Student: The target is the DNA polymerase beta domain protein region from Rhodothermus marinus.

Its sequence is: MDPLLSDREALMARLRPVLEARPEVVFALLFGSVARGQATPLSDVDVGIYTEQPLDLPELGGLVNELEQVAGRPVDVVELREALEQWPALAYEAVAHGKLIFCRDEDRWVDFKCRTFLAYFDTEPLRRMMRDAFLERLKKGQLAERRYAGIPPSS

The starting minibinder is: MDESKLSEESALKILVKELVKAGVDPDEIMKFLEEVRESAESMSFEELQKIAKEVIERSRERRKKN

A model of the two together, with the target as the first chain:
């Protein structure tokens, strides 16, 4: 396995200068399988960024290219504000299980964590509804014949 | 202006911010929020603060064991 995938601190140390060079990036997270210590040789590097203003496509492309150069493998960049608005579960994954690469404004980081936890909690009625529907199908035998572990991760 | 709703949201943000600053595990923050949702109309802010403080103390005890 690539040594950087198994050494998260070394990976983050390589990513940090690239991210810090951009003043609009307030903080950045390493998340996903690499951050959880579950990387495989095929894993991409997932990076979450929080920006003062959205990066346009050329700026984002330039950032991704530089991150991939220092990481030596594909890097996916997620804008955390957008993720929170559109995919609260993804934002929660980044905040709850990610690692902080750098942060230039601790209050903004704390505020984002708070907003993420509250937004994720607000999706609970839907998650509960989906869980109840799953359990009802299992009770009726509609899911009891599953012969493989294809259940999406819940926790 | 819905003052009671704005006040409740501000109170929750204050309490969650304190949990975040104390380094409370995200799972425990979610449990705190669930307890608050189930009990909020029957509890004062002081009672909620007491629960939040207990969560913080339990979190500190677990970290000391490691």
């Amino acid at each position: 396995m690539d040594p950087l995938l198994s050494d998260r601190e070394a990976l983050m140390a390589r990513l940090r200068p690239v991210l810090e060079a951009r003043p609009e990036v307030v903080f950045a997270l390493l998340f996903g399988s690499v951050a959880r210590g579950q990387a495989t040789p095929l894993s991409d590097v997932d990076v979450g960024i929080y920006t003062e203003q959205p990066l346009d496509l050329p700026e984002l492309g330039g950032l991704v290219n530089e991150l991939e150069q220092v990481a030596g493998r594909p890097v996916d960049v997620v804008e955390l504000r957008e993720a929170l608005e559109q995919w609260p579960a993804l934002a929660y994954e980044a905040v709850a299980h990610g690692k902080l690469i750098f942060c230039r404004d601790e209050d903004r980081w704390v505020d984002f964590k708070c907003r993420t936890f509250l937004a994720y909690f607000d999706t609970e009625p839907l998650r509960r509804m989906m869980r109840d529907a799953f359990l009802e199908r299992l009770k009726k035998g509609q899911l009891a014949e599953r012969r493989y572990a294809g259940i999406p991760p819940s926790s | 202006m819905d003052e009671s709703k704005l006040s409740e949201e501000s109170a929750l943000k204050i309490l969650v911010k304190e949990l975040v600053k104390a380094g409370v595990d995200p799972d425990e923050i979610m449990k705190f929020l669930e307890e608050v949702r189930e009990s909020a109309e029957s509890m004062s802010f002081e009672e909620l603060q007491k629960i939040a403080k207990e969560v913080i103390e339990r979190s500190r005890e677990r970290r000391k064991k490691n």

Tutor: Every structure and effect on binding here is a computed prediction, presumably a reasonable guess, but not a measurement.

Student: How does changing the binder's lysine 13 to aspartate and leucine 33 to alanine affect binding strength?

Tutor: Predicted binding strength decreases. Binder Lys13 rests on target Leu118, which aspartate only grazes. Binder Leu33 covers target Leu118 and Phe121, while alanine reaches just Phe121. The lost nonpolar contact probably outweighs the gains elsewhere, where binder Lys21 meets target Val110 and binder Arg37 forms a salt bridge with target Asp122.

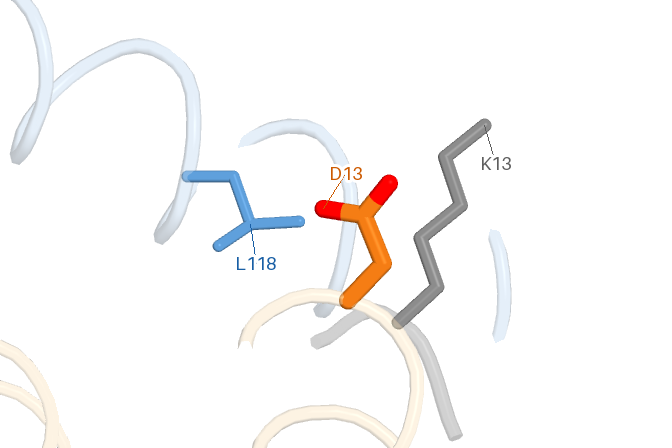
Lysine 13 to aspartate beside target Leu118, with the old side chain gray, the new one orange and the target blue. The close-ups each come from a single predicted structure, whose polar contacts are dashed; only those that persist from model to model count as bonds in the text.

Student: Is a mutant with lysine 17 to tyrosine, valine 20 to asparagine, leucine 33 to valine and glutamate 34 to isoleucine a weaker or stronger partner?

Tutor: Much weaker, the prediction suggests, and it cannot be placed reliably on the target. In the parent sequence, Lys17 touches target Cys114, and Val20 nestles against target Lys113, Cys114 and Phe117. Polar asparagine may suit that greasy spot poorly, though any of the changes could contribute.

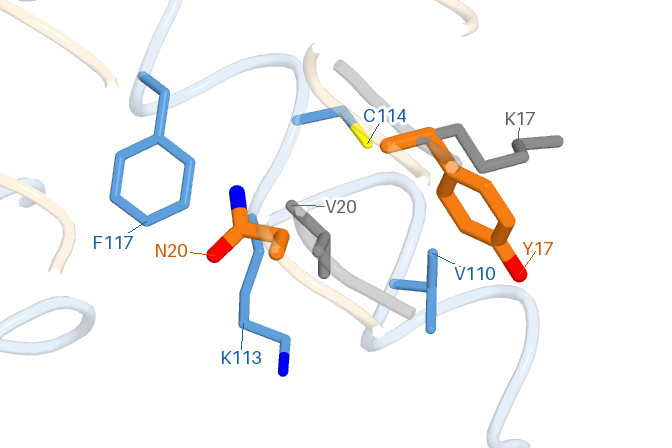
Valine 20 to asparagine and lysine 17 to tyrosine, with target Val110, Lys113, Cys114 and Phe117.

Student: Would you class proline 26 to leucine with aspartate 27 to alanine as affinity-enhancing, affinity-reducing or neutral?

Tutor: Strongly affinity-reducing, as modelled, with no dependable bound structure. Pro26, in the binder's second helix, fits against target Tyr92, Ala96 and Phe117, while its neighbour Asp27 only brushes that tyrosine. Leucine is also nonpolar, so its bulk may be the difficulty.

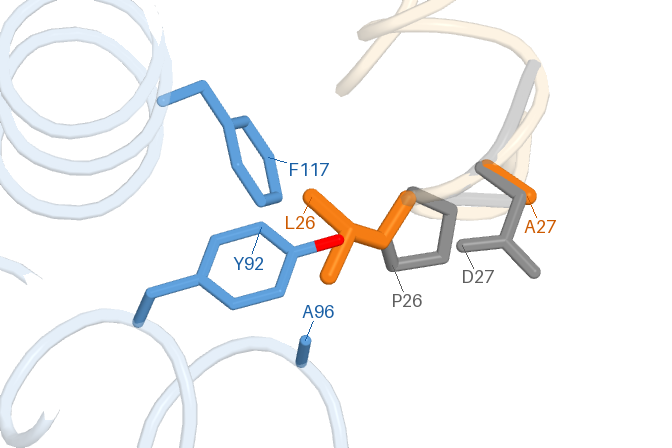
Proline 26 to leucine and aspartate 27 to alanine, with target Tyr92, Ala96 and Phe117.

Student: How would you characterise valine 16 to glutamine, proline 26 to alanine, glutamate 34 to glutamine and arginine 37 to alanine together?

Tutor: Very unfavourable: predicted binding suffers, and the binder's placement becomes uncertain. Val16, in its first helix, normally lies against target Cys114, Phe117 and Leu118, and its Arg37 leans on target Phe121. A polar amide at 16 or a shortened side chain at 37 could spoil that packing, but the effects cannot be separated.

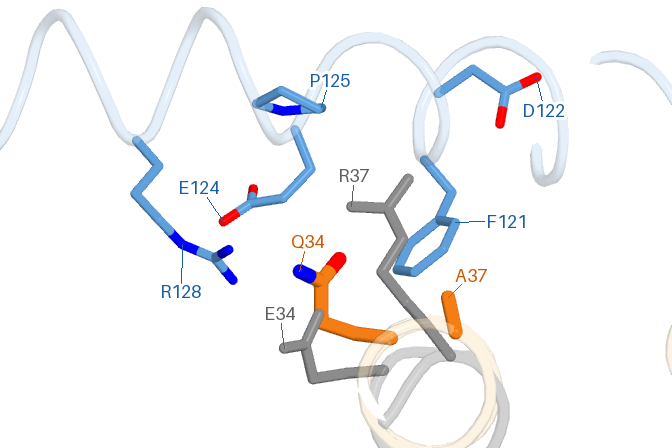
Arginine 37 to alanine and glutamate 34 to glutamine, with target Phe121, Glu124 and Arg128.

Student: Would ordering proline 26 to isoleucine, aspartate 27 to glutamate, glutamate 34 to glutamine and arginine 37 to glutamine give me a better binder?

Tutor: No, a far worse one is expected, with no convincing complex. The parent's Glu34 sits near target Glu124, and its Arg37 near target Arg128. Glutamines remove those like charges, but any relief may be outweighed by crowding from the branched isoleucine at 26.

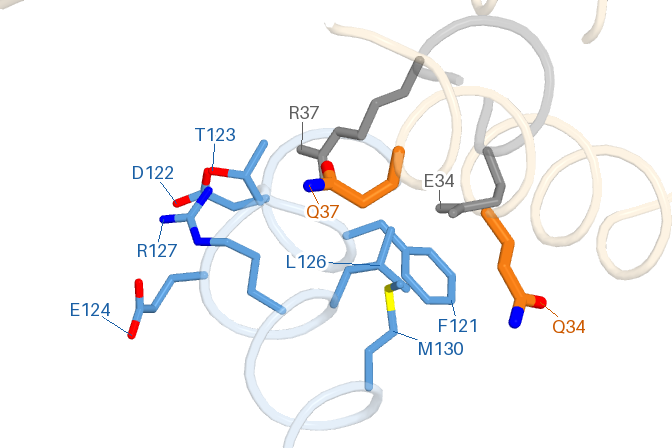
Arginine 37 to glutamine and glutamate 34 to glutamine, with target Phe121, Asp122, Glu124 and Arg127.

Student: Would lysine 17 to glutamine, aspartate 27 to glutamate, leucine 33 to phenylalanine and glutamate 34 to aspartate be a gain or a loss?

Tutor: A large predicted loss, leaving no trustworthy contacts to inspect. Binder Leu33 already fits against target Leu118 and Phe121, and a rigid ring may not fit the same space. Aspartate at 34 also keeps the negative charge that the parent holds near target Glu124.

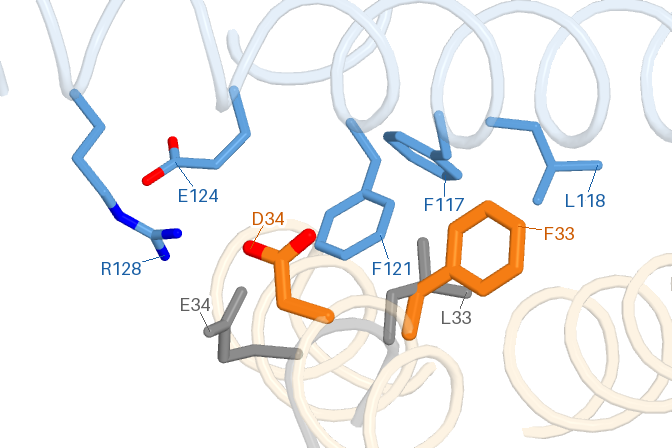
Leucine 33 to phenylalanine and glutamate 34 to aspartate, with target Leu118, Phe121 and Glu124.

Student: What is the impact of lysine 13 to isoleucine with methionine 30 to glutamate?

Tutor: Computed binding strength decreases. Binder Ile13 keeps lysine's contact with target Leu118. However, binder Met30 lies among target Tyr92, Phe117, Tyr120 and Phe121, and glutamate retains only Phe121, probably because a charge is unwelcome among aromatic rings. The binder shifts, bringing its Leu12 onto target Leu126 and taking its Arg37 off target Phe121.

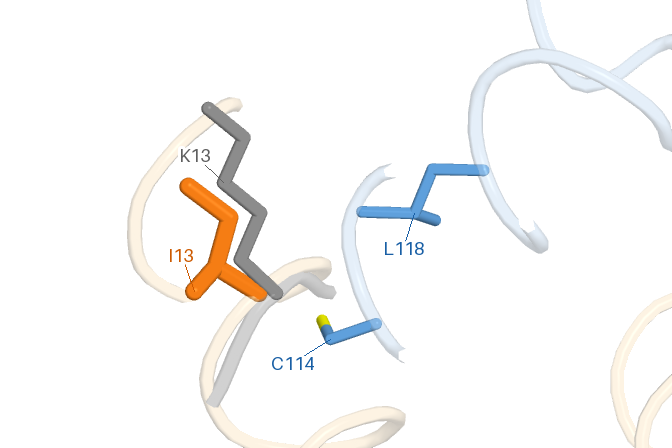
Lysine 13 to isoleucine, with target Cys114 and Leu118.

Student: Do lysine 17 to leucine, methionine 30 to leucine, leucine 33 to lysine and glutamate 34 to tyrosine make a weaker or stronger partner?

Tutor: Far weaker, it appears from the prediction, which settles on no clear arrangement. Lysine at 33 puts a charge where the parent has leucine against target Leu118 and Phe121, a plausible cost. Branched leucine at 30 might also follow the target's rings less well than flexible methionine.

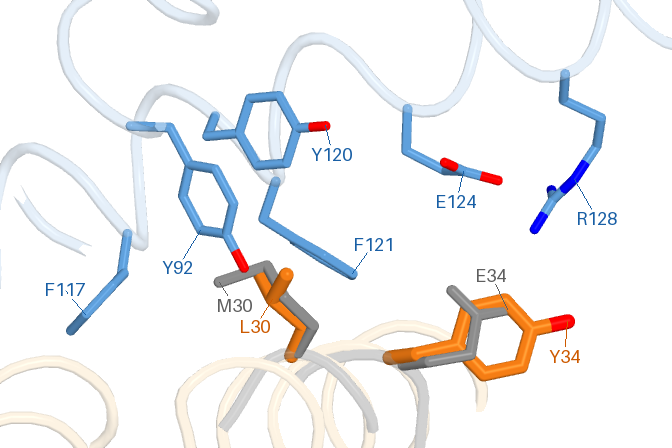
Methionine 30 to leucine and glutamate 34 to tyrosine, with target Tyr92, Phe117, Tyr120, Phe121 and Glu124.

Student: Is aspartate 27 to phenylalanine with arginine 37 to tyrosine affinity-enhancing, affinity-reducing or neutral?

Tutor: About neutral, as predicted, so the parent sequence stays. Binder Tyr37 keeps arginine's contact with target Phe121, adds target Met130, Arg131 and Phe134, and makes a backbone hydrogen bond with target Arg137. Yet the binder moves, its Met30 leaves target Tyr92 and Tyr120, and its Phe27 finds no lasting partner. The gains and losses seem to cancel.

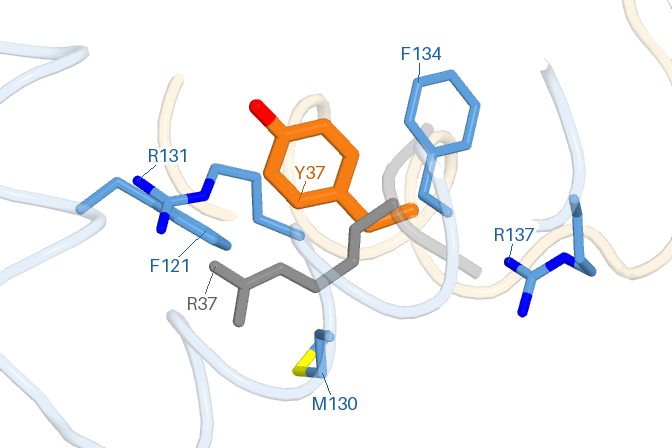
Arginine 37 to tyrosine, with target Phe121, Met130, Arg131, Phe134 and Arg137.

Student: What effect does aspartate 27 to methionine with leucine 33 to phenylalanine have?

Tutor: A very unfavourable one: modelled binding suffers, and the docking is unreliable. Binder Asp27 hardly engages the target, whereas binder Leu33 presses on target Leu118 and Phe121. Both mutants with phenylalanine there fare badly, which suggests crowding, although neither tests it alone.

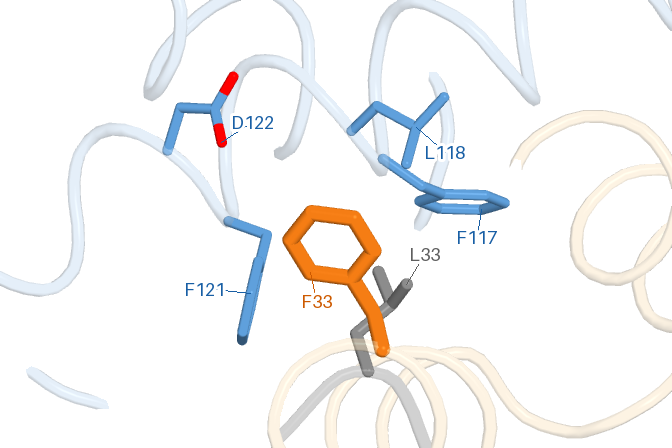
Leucine 33 to phenylalanine, with target Phe117, Leu118, Phe121 and Asp122.

Student: Would lysine 21 to arginine with proline 26 to alanine give me a better binder than I have now?

Tutor: Yes, a better binder is predicted, and this becomes the parent sequence. Binder Lys21 only skims target Val110, while arginine settles against it and forms a salt bridge with target Asp107. Binder Ala26, small and nonpolar, keeps proline's contacts with target Tyr92, Ala96 and Phe117. The new charge pair is a plausible explanation, but either change could contribute.

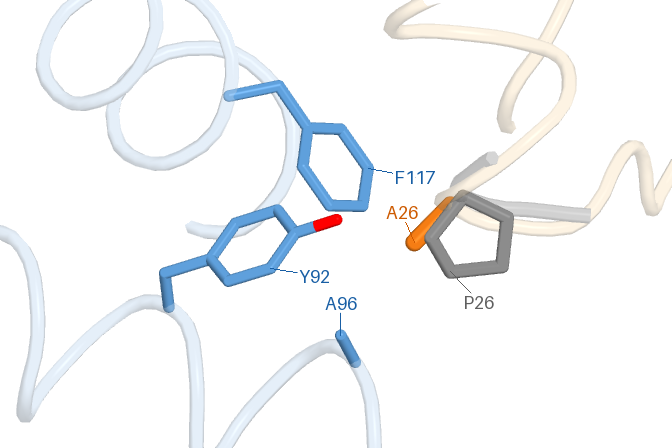
Proline 26 to alanine, with target Tyr92, Ala96 and Phe117.

Student: Is alanine 26 to glutamate with valine 36 to alanine a gain or a loss?

Tutor: A loss in predicted binding. Binder Glu26 still meets target Ala96 and Phe117 but gives up target Tyr92, and position 36 makes no consistent target contact either way. The binder shifts, separating its Lys17 from target Cys114 and its Met30 from target Tyr120. Glutamate is probably too long or too polar for alanine's niche.

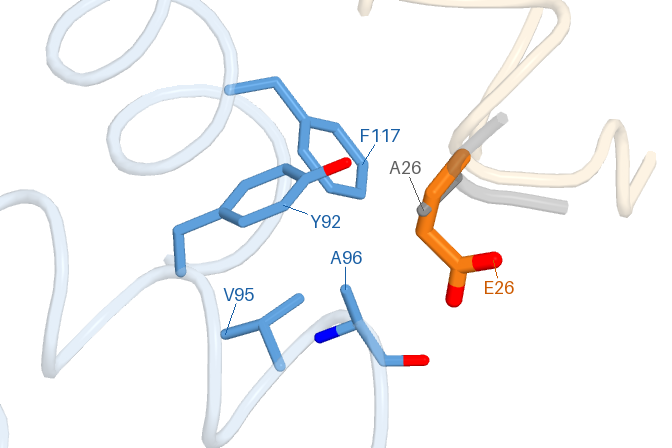
Alanine 26 to glutamate, with target Tyr92, Val95, Ala96 and Phe117.

Student: What happens to binding strength with valine 36 to glutamate, arginine 37 to lysine, glutamate 41 to leucine and serine 42 to lysine?

Tutor: It is predicted to decrease sharply. Binder Lys37 stays on target Phe121 and adds a salt bridge with target Asp122. In the binder's loop, Leu41 just grazes target Phe134, while positions 36 and 42 remain unengaged. Binder Lys17 loses target Cys114, but the contacts do not explain so large a drop.

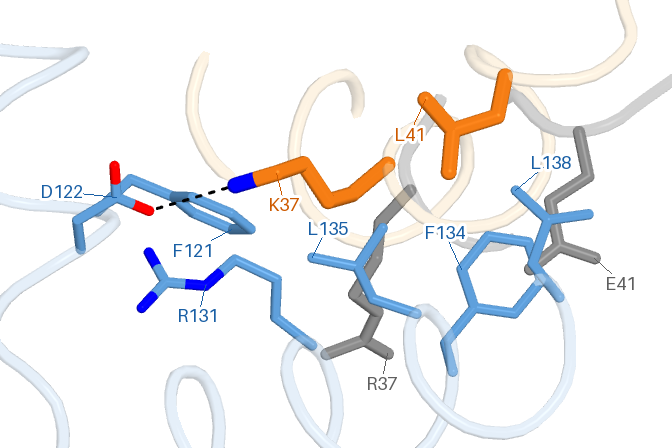
Arginine 37 to lysine and glutamate 41 to leucine, with target Phe121, Asp122 and Phe134.

Student: Is the mutant with glutamate 34 to arginine and serine 42 to glycine a weaker or stronger partner?

Tutor: Apparently neither, by prediction, so it is not carried forward. Binder Arg34 keeps glutamate's contact with target Phe121 and forms a salt bridge with target Glu124. It also approaches the target's positive Arg128, which may offset the attraction. Binder position 42 stays off the interface.

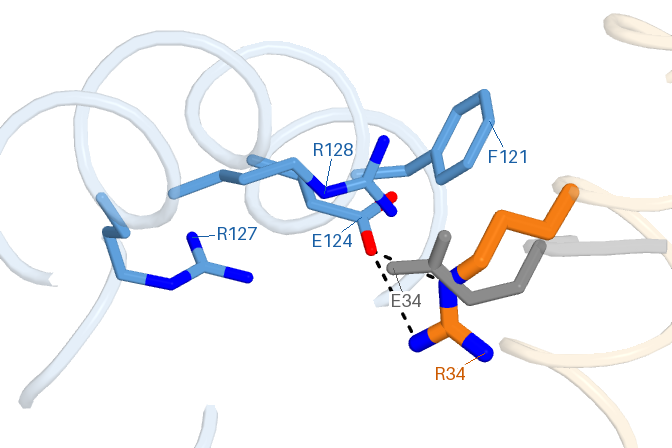
Glutamate 34 to arginine, with target Phe121, Glu124, Arg127 and Arg128.

Student: How would you classify valine 16 to proline with arginine 21 to asparagine?

Tutor: Strongly affinity-reducing, as computed. Binder Val16 sits against target Cys114, which proline scarcely reaches, and proline may distort the helix here. The shorter Asn21 loses the binder's salt bridge with target Asp107 and most of its hold on target Val110. The binder also moves, and its Lys13 parts from target Asp111 and Leu118.

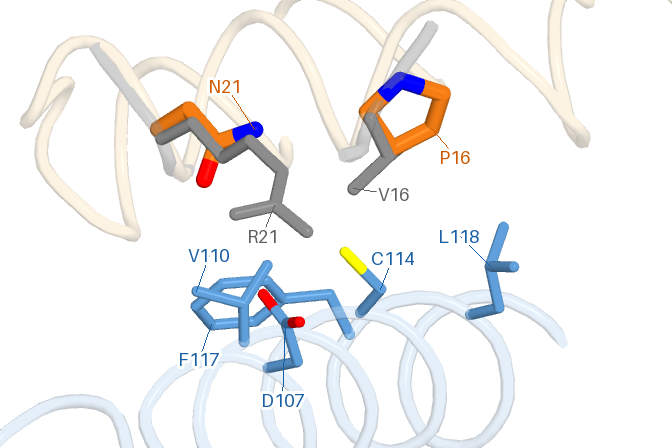
Valine 16 to proline and arginine 21 to asparagine, with target Asp107, Val110, Cys114 and Leu118.

Student: How would you describe the effect of leucine 12 to valine, valine 16 to leucine, alanine 26 to tyrosine and leucine 33 to valine?

Tutor: Highly unfavourable: expected binding suffers, and no credible binding position emerges. Tyrosine probably overfills the space that binder Ala26 occupies against target Tyr92, Ala96 and Phe117. Shortening binder Leu12 and Leu33 could also uncover target Leu118, so the blame cannot go to one change.

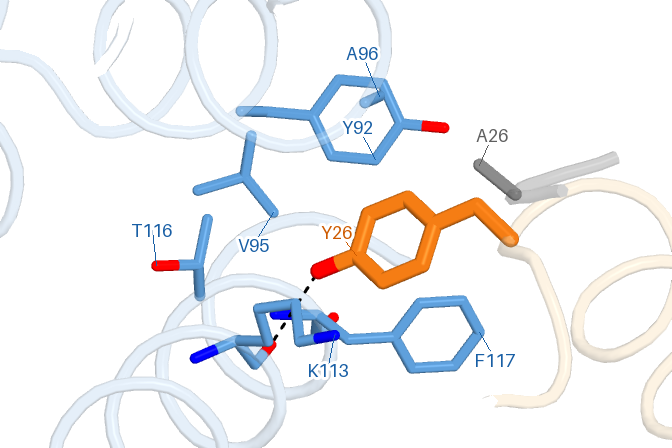
Alanine 26 to tyrosine, with target Tyr92, Ala96, Lys113 and Phe117.

Student: Would ordering glutamate 9 to alanine, lysine 13 to proline, glutamate 34 to arginine and arginine 62 to lysine give me a better binder?

Tutor: Yes, it is predicted to be better, and it becomes the parent sequence. Binder Pro13 stays against target Leu118, giving up lysine's salt bridge with target Asp111 but also removing a positive charge near target Arg115. Binder Arg34 remains on target Phe121 and pairs with target Glu124. Binder positions 9 and 62 have no regular target contact before or after, and binder Lys17 leaves target Cys114. Since the earlier mutant with Arg34 is neutral, its salt bridge may not be enough, and the credit belongs to the combination.

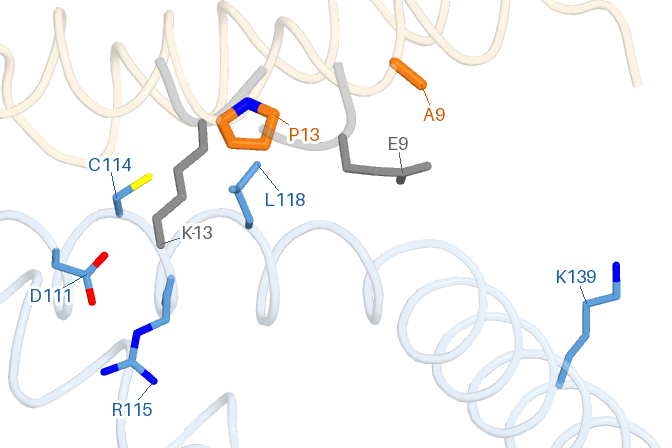
Lysine 13 to proline and glutamate 9 to alanine, with target Asp111, Cys114, Arg115 and Leu118.

Student: Which design comes out best overall?

Tutor: The best predicted binder carries lysine 21 to arginine and proline 26 to alanine, followed by glutamate 9 to alanine, lysine 13 to proline, glutamate 34 to arginine and arginine 62 to lysine. It ranks above the start, and its interface is modelled with confidence.

Its sequence is: MDESKLSEASALPILVKELVRAGVDADEIMKFLREVRESAESMSFEELQKIAKEVIERSREKRKKN

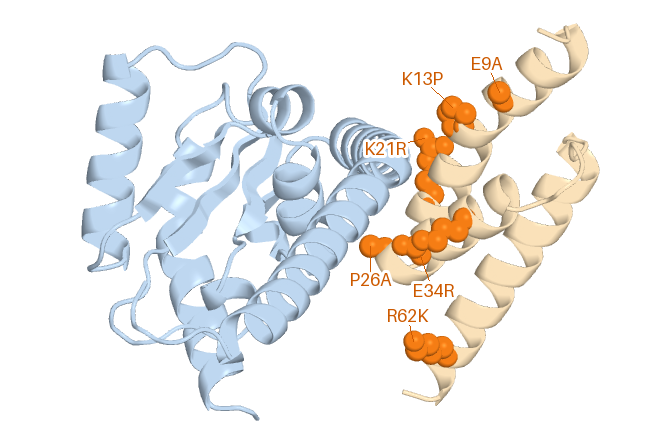
The whole final complex, with the target pale blue, the binder pale orange and side chains that differ from the start as orange spheres.

Student: What does this target want from a binder?

Tutor: The predictions favour closely fitting nonpolar side chains over the target's helical patch around Phe117, Leu118 and Phe121. The binder's first helix supplies Val16 and Val20, with Pro13 alongside. Its second supplies Ile29, flexible Met30 among the aromatic rings, Leu33, and a small residue such as alanine at 26, facing target Tyr92 and Ala96.

Around that core, they favour complementary charges: binder Arg21 with target Asp107, binder Lys17 with target Asp111, and binder Arg34 with target Glu124. Binder Arg37 lies along target Phe121 and Pro125, and tyrosine seems tolerated in its place.

They disfavour bulky or charged residues at binder position 26, polar ones at 16 and 20, proline at 16, acidic ones at 13 and 30, and smaller, aromatic or charged replacements for Leu33. Each of these is an inference from mutants with several changes, but together they suggest preserving the fit of the nonpolar core and adjusting the charges at its rim.